# A nanobody against a thioredoxin-like protein from Flavobacterium

The surface this nanobody covers on its target, a thioredoxin-like protein from Flavobacterium, consists of a helix and the neighboring loops. The helix presents leucines and glutamates, while the loops mix phenylalanines with charged residues.

Target sequence: MKNMTLVLLFVATMPGYSQTWKTNLKDAFKEASVSGKEVLLFFSVSETCETCDQLEEKVFKSPAFRDFASENYILVKQDFNSGKSDNMEENLLIVEKYNKDGFFPLVVVINKNTKVLGQIGVYKNESPSEYVAKLQSFSKT

Starting nanobody: QVQLQESGGGLVQAGGSLRLSCAASGNSDSLRTSGWYRQAPGKEREFVAAILGGGITQYADSVKGRFTISRDNAKNTVYLQMNSLKPEDTAVYYCASLGTGYWGQGTQVTVSS

Predicted structure:
Amino acid sequence: MKNMTLVLLFVATMPGYSQTWKTNLKDAFKEASVSGKEVLLFFSVSETCETCDQLEEKVFKSPAFRDFASENYILVKQDFNSGKSDNMEENLLIVEKYNKDGFFPLVVVINKNTKVLGQIGVYKNESPSEYVAKLQSFSKT
Amino acid sequence: QVQLQESGGGLVQAGGSLRLSCAASGNSDSLRTSGWYRQAPGKEREFVAAILGGGITQYADSVKGRFTISRDNAKNTVYLQMNSLKPEDTAVYYCASLGTGYWGQGTQVTVSS
């Protein structure tokens, strides 16, 4: 009677793998144009910017954000802690276009035609659902 | 229109120091995201250092620990302090305003052995 072992709870590979954070914005726009999704661009200085790390840990890793983002965004992270010199000119131009005042964290939502739909600055410890609600408000166009 | 004027270049012996300045003319935030690039004879221009609008700095690996970029917003001026100079630092150094796409005309830095 205890042989109800069968469990075939193999979780199918889920679209949650679309939670991959890209580092190349051009690739993200190419994918956005094919999928119809928007681009979420996250500016961070990991391990130096505590609120950047908190936003990532408390919101971006949450189920509420992952579920919402998988349907709506191609995710891009620009992390200036790495100091990578190979792409520095391109990365600095991205800052001048989307984060010219140099705020960290900054989250920018951009449509497939490169128009900014909205942005969220300072992380104020919003819950995941509160943060997602802010992001949803940008798509009312 | 924005004009960028570099100064502070010159001849220095290896191990020495120089301080480059880049003054922007006009009433703009043209140096908000700005940096220094260099070009040695026969080589491609390469990145040296940048300062972002929030004051975050970035450096090429070849200059980390020896060069320091800074900005004085009141003077609309960006500086490059170059310490422990090596012959391989010999180049023309260019200031760039990345937000506007303007470049200075360059200042020569020559490091003799």
């Amino acid at each position: 009677m205890k042989n109800m072992t069968l469990v075939l709870l193999f979780v199918a590979t889920m679209p949650g793998y679309s939670q991959t954070w890209k580092t190349n914005l051009k690739d993200a726009f190419k994918e956005a144009s094919v999928s119809g999704k928007e681009v979420l661009l996250f500016f961070s200085v990991s391990e130096t910017c505590e609120t950047c790390d908190q936003l990532e840990e408390k919101v971006f890793k949450s189920p509420a954000f992952r579920d919402f983002a998988s349907e709506n965004y191609i995710l891009v992270k620009q992390d200036f802690n790495s100091g990578k010199s190979d792409n520095m000119e391109e990365n600095l131009l991205i800052v001048e276009k989307y984060n010219k005042d140099g705020f960290f964290p900054l989250v920018v939502v951009i449509n497939k035609n490169t128009k900014v739909l909205g942005q969220i600055g300072v992380y104020k410890n919003e819950s995941p659902s509160e943060y997602v609600a802010k992001l949803q408000s940008f798509s009312k166009t | 229109q924005v004009q960028l004027q570099e100064s502070g270049g010159g001849l220095v012996q290896a191990g020495g120091s120089l301080r480059l300045s880049c003054a922007a003319s006009g009433n703009s935030d043209s140096l908000r995201t700005s940096g220094w690039y260099r070009q040695a004879p026969g080589k491609e221009r390469e990145f040296v250092a940048a300062i972002l609008g929030g004051g975050i700095t970035q450096y090429a690996d070849s200059v980390k620990g020896r060069f320091t970029i800074s900005r004085d917003n009141a003077k609309n001026t960006v500086y490059l302090q170059m310490n422990s100079l090596k012959p391989e630092d010999t180049a023309v150094y260019y200031c760039a305003s990345l937000g506007t796409g303007y470049w200075g005309q360059g200042t020569q830095v020559t490091v003799s052995s």

All structures and effects on binding come from a predictive model's assessment of the interface, and none is measured. Residues are numbered sequentially along each chain, without an antibody numbering scheme. Mutations are always in the nanobody, and each variant is compared with the parent sequence, the best design up to that point.

## Variant 1

What does L98I do in CDR3? The predicted effect is positive, and the mutation is kept. Leu98 rests on target Leu92 alone, whereas isoleucine also reaches Leu93 and Glu96, so its branched shape seems to cover the helix better. Nanobody Arg32 also gains a salt bridge to target Glu96.

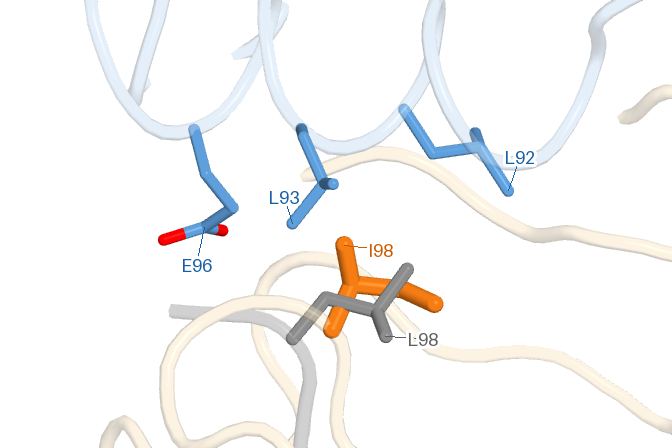
L98I beside target Leu92, Leu93 and Glu96, with the old side chain gray, the new one orange and the target's residues blue. The close-ups each come from a single predicted structure, whose polar contacts are dashed; the description keeps to bonds found in a majority of the models.

## Variant 2

How do R32I in CDR1 and I56T in CDR2 fare together? The variant is far inferior by the score and is dropped. In the parent sequence, Arg32 engages target Glu96 and Lys100, and Ile56 lies against target Phe104. The pair removes a charge and shrinks a hydrophobic side chain, but the model finds no reliable placement, and neither mutation can be singled out.

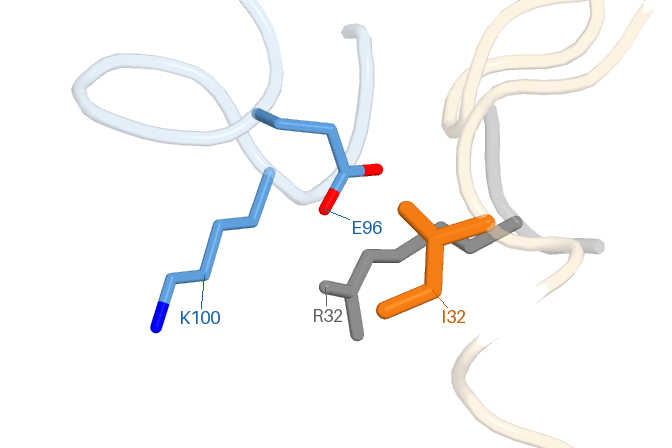
R32I near target Glu96 and Lys100, with the variant laid onto the parent sequence's pose.

## Variant 3

What follows from G53Y in CDR2? It gives a much poorer predicted binder and is set aside. Gly53 just grazes the target loop from Lys100 to Gly102. Tyrosine presses on Asp101, while nanobody Arg32 trades its salt bridge with target Glu96 for one with Asp101. The ring probably needs more room than this spot offers.

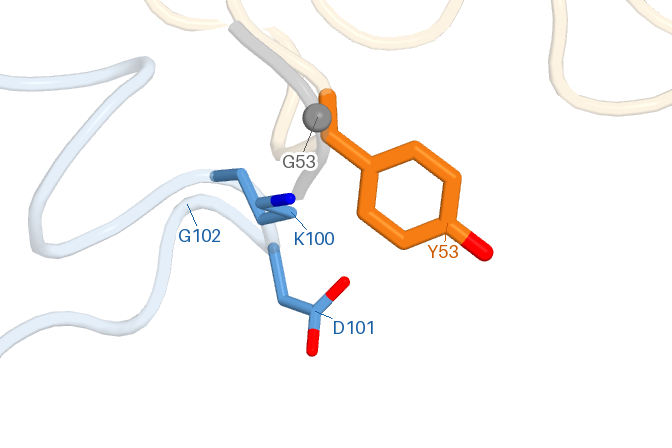
G53Y with target Lys100, Asp101 and Gly102.

## Variant 4

What happens with G54H in CDR2 plus the reversion I98L? By the model, the variant is much less likely to bind, and no dependable pose emerges. The parent sequence, which stays, has a backbone hydrogen bond from Gly54 to target Asp101. Giving up Ile98's wider helix contact plausibly costs something, but histidine's share is unknown.

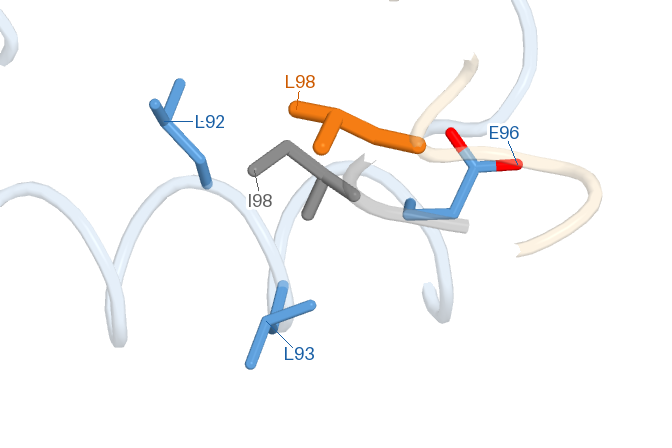
I98L with target Leu92, Leu93 and Glu96.

## Variant 5

How does R32G in CDR1 combine with Y59L in CDR2? The pair is predicted to be harmless but no improvement, so it is not kept. Glycine gives up arginine's salt bridge to target Glu96 and its contacts with Lys100, while position 59 has no lasting contact before or after. Unless Y59L compensates, Arg32 appears to matter less than its contacts suggest.

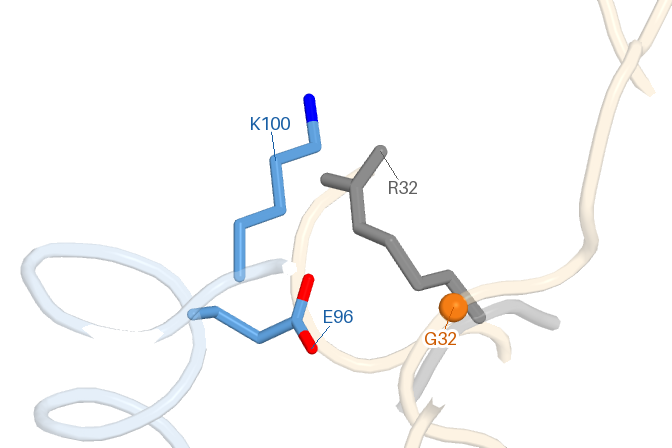
R32G with target Glu96 and Lys100.

## Variant 6

What is the effect of T33V in CDR1? It is predicted to be harmful and is discarded. Thr33 sits against target Leu92 and hydrogen-bonds to Glu96 through both backbone and side chain. Valine touches Glu96 and Lys100 but makes neither bond. The two residues are similar in shape, so the missing hydroxyl is the likely cause.

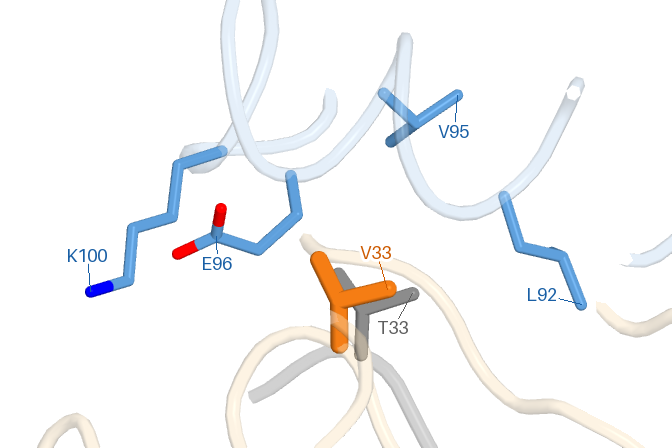
T33V among target Leu92, Val95, Glu96 and Lys100.

## Variant 7

What comes of R32N together with G99L in CDR3? The predicted effect is strongly negative, and neither is kept. The parent sequence has Arg32 paired with target Glu96 and Gly99 brushing the same residue. Leucine might crowd that glutamate, but with two mutations and no trustworthy pose, the cause stays open.

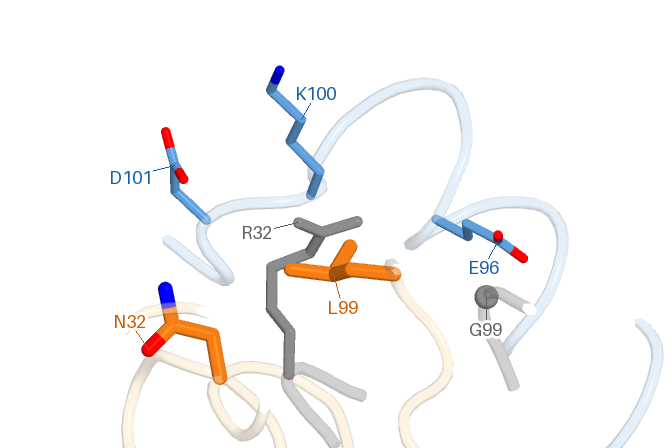
R32N and G99L with target Glu96, Lys100 and Asp101.

## Variant 8

How does Q58L in CDR2 perform? It is superior by the score and joins L98I in the parent sequence. Gln58 hydrogen-bonds to the backbone of target Phe80 and lies against Phe80 and Met88. Leucine retains only the packing on Phe80, while nanobody Leu52 gains contact with target Gly102. A nonpolar side chain may suit this oily patch enough to outweigh the lost bond.

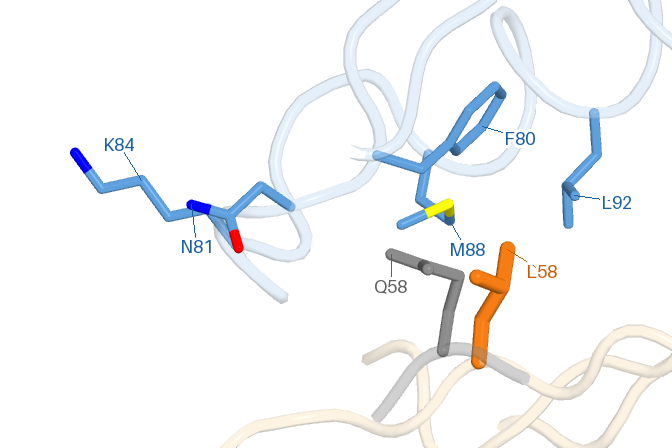
Q58L with target Phe80, Asn81, Lys84, Met88 and Leu92.

## Variant 9

What does I98F change in CDR3? It yields a better predicted binder and is carried forward. Phenylalanine keeps isoleucine's contacts with target Leu92 and Leu93 but exchanges Glu96 for Glu89. The nanobody's framework residues Tyr37 and Trp103 also settle against Glu89, suggesting that the ring helps seat this end of the helix.

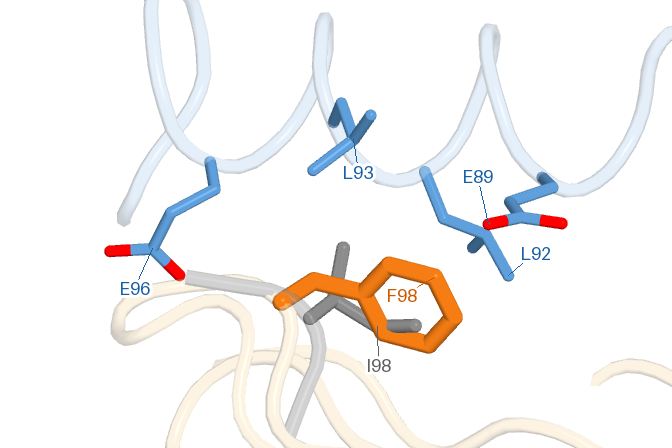
I98F with target Glu89, Leu92, Leu93 and Glu96.

## Variant 10

What does the charge reversal R32D do? The variant is far less likely to bind, by the model, so Arg32 stays. Aspartate forms a salt bridge with target Lys100, replacing arginine's bridge to Glu96. Since glycine is tolerated here in variant 5, the lost bridge is probably not the whole explanation. A negative charge near target Glu96 and Asp101 may itself be costly.

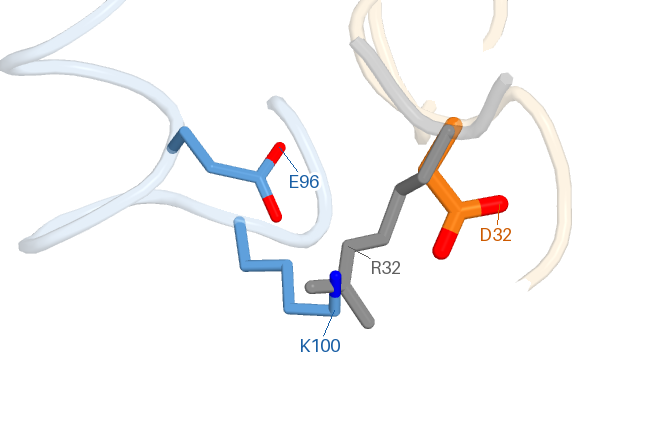
R32D with target Glu96 and Lys100.

## Variant 11

How does T33V fare now that Leu58 and Phe98 are present? The predicted effect is again negative, and threonine remains. Valine touches more of the target, adding Val95 and Lys100 to Leu92 and Glu96, yet it loses the hydrogen bond to Glu96. Extra packing apparently cannot replace that polar contact.

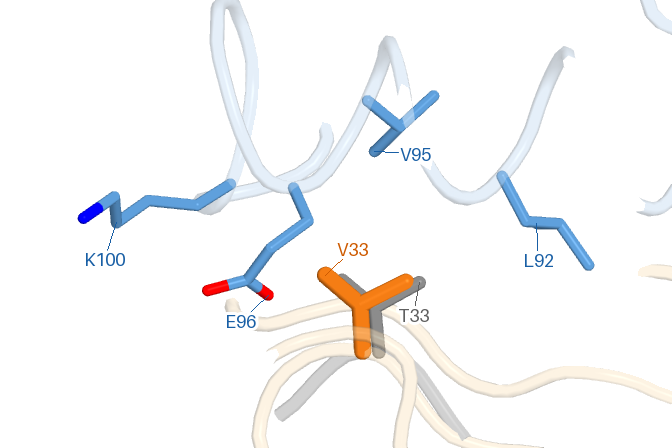
T33V with target Leu92, Val95, Glu96 and Lys100.

## Variant 12

What about Y59H in CDR2? It is about level by the score, and the parent sequence stands. Tyrosine and histidine both merely skim target Ser82, so a smaller polar ring has little to gain or lose.

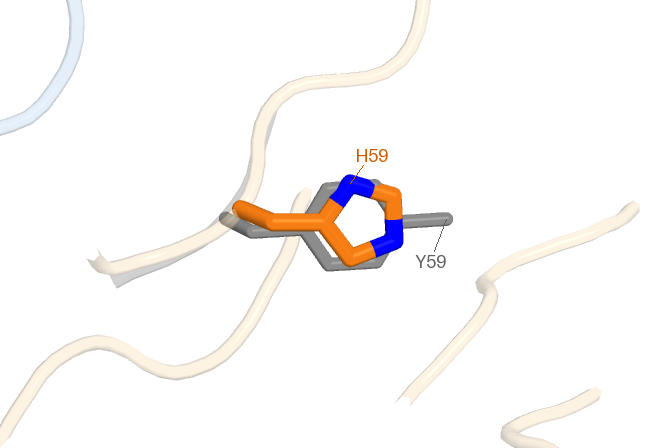
Y59H, with no target residue close enough to be drawn.

## Variant 13

And Y59F, which removes only the hydroxyl? The predicted effect is neutral, so it is not adopted. Phenylalanine grazes target Ser82, as tyrosine does, and also Gly83. This side chain seems peripheral to the interface.

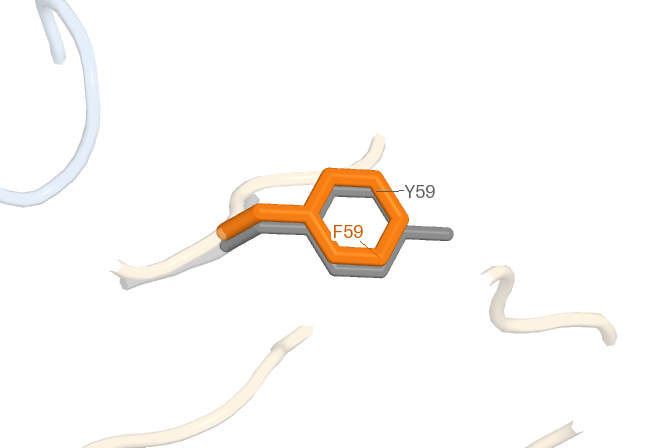
Y59F, with no target residue near enough to appear.

## Variant 14

What results from G54W in CDR2? The variant is a poorer predicted binder and is left behind. Tryptophan preserves glycine's backbone hydrogen bond to target Asp101 and adds packing on Phe103. These contacts do not explain the decline, though so bulky a residue could strain the loop.

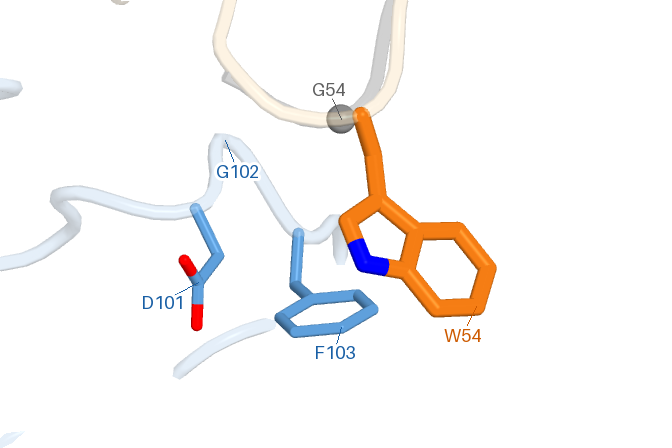
G54W with target Asp101, Gly102 and Phe103.

## Variant 15

How does G54S in CDR2 work alongside G99A in CDR3? The pair is predicted to be helpful, and both enter the parent sequence. Ser54 keeps the backbone bond to target Asp101, adds a hydrogen bond to the backbone of Gly102 and rests on Phe103. Ala99 sits against target Glu96, which glycine only brushes. Elsewhere, nanobody Phe47 reaches target Ser82, and Leu58 reaches target Val45. Small side chains may fill these gaps without crowding, but neither mutation can be credited alone.

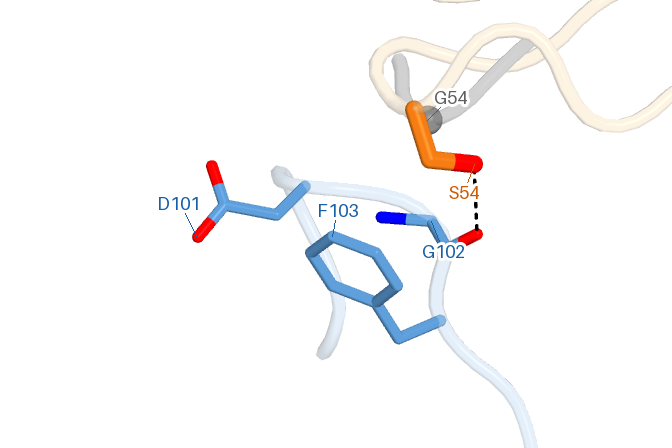
G54S with target Asp101, Gly102 and Phe103.

## Variant 16

What does F98Y do in CDR3? It is inferior by the score, so Phe98 is retained. Both rings contact target Glu89, Leu92 and Leu93, but with tyrosine the nanobody's Arg45 loses its salt bridge to Glu89 and Thr33 loses contact with target Val95. The added hydroxyl may shift how the helix sits.

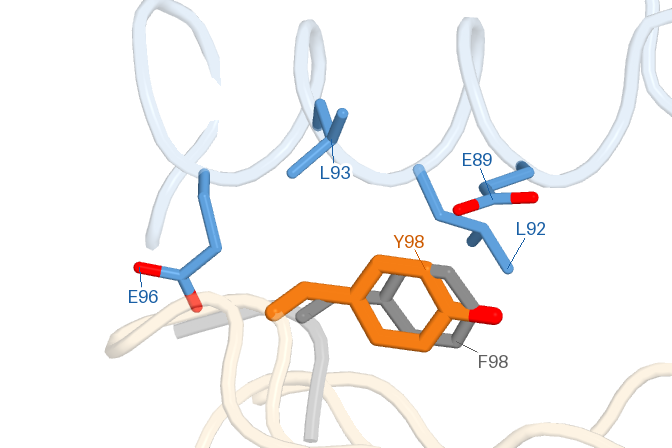
F98Y with target Glu89, Leu92, Leu93 and Glu96.

## Variant 17

What is the result of A50I in CDR2? The model finds this variant less likely to bind, and alanine stays. Either residue touches target Leu92, but with isoleucine, nanobody Thr33 and Phe47 lose their respective contacts with target Val95 and Ser82. The larger side chain may prop the surfaces apart.

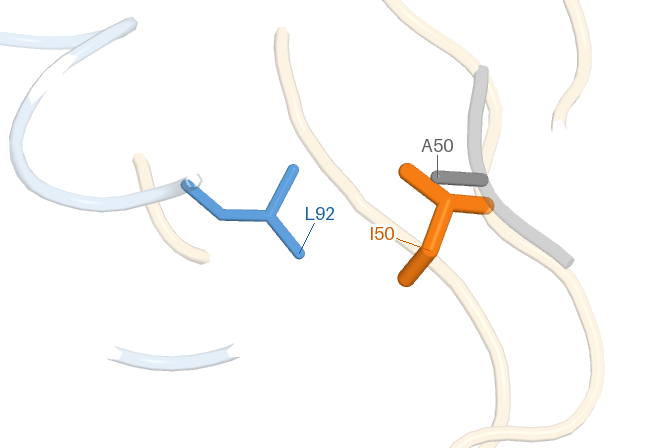
A50I with target Leu92.

## Variant 18

How does L52I in CDR2 compare? The predicted effect is strongly negative, so leucine is kept. Leu52 lies against target Gly102 and Phe104. Isoleucine retains Phe104 and adds Phe80, Leu92 and Val95, but leaves Gly102, while nanobody Ser54 loses its bond to Gly102 and its contact with Phe103. Branching nearer the backbone may pull CDR2 out of register with the target loop.

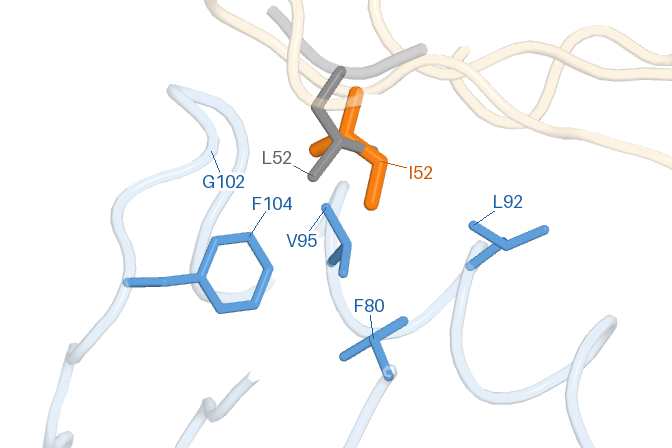
L52I with target Phe80, Leu92, Val95, Gly102 and Phe104.

## What this target wants from a binder

The best design is variant 15, which differs from the start by G54S, Q58L, L98F and G99A. It is a far better predicted binder than the starting nanobody, and the model is confident in its interface.

Final nanobody: QVQLQESGGGLVQAGGSLRLSCAASGNSDSLRTSGWYRQAPGKEREFVAAILGSGITLYADSVKGRFTISRDNAKNTVYLQMNSLKPEDTAVYYCASFATGYWGQGTQVTVSS

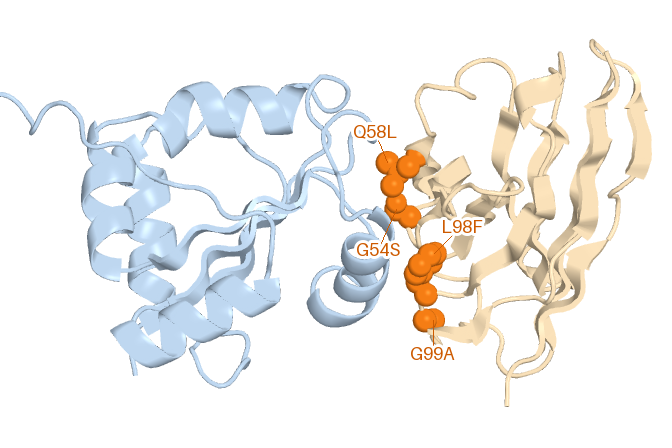
The whole final complex, with the target pale blue, the nanobody pale orange and the side chains that differ from the start as orange spheres.

Along the target helix, the predictions favor phenylalanine at nanobody position 98, covering Leu92 and Leu93, and a small alanine at 50 against Leu92. The nanobody's Tyr37, Arg45 and Trp103 gather around target Glu89, and Phe47 covers target Met88 and Leu92, though none of these four is varied. Target Glu96 appears to want a hydrogen-bond partner, which Thr33 supplies.

Against the target loops, the model prefers leucine at nanobody position 58 on Phe80, and leucine at 52 on Gly102 and Phe104. Small residues suit the tight spots: glycine at 53, and serine at 54 paired with alanine at 99. Position 59 accepts several side chains, and Arg32 may be dispensable.

The predictions argue against a negative charge at 32, losing the hydroxyl at 33, adding one at 98, extra bulk at 50, large rings at 53 or 54, and isoleucine at 52. They favor a close fit to both helix and loops over simply touching more target residues.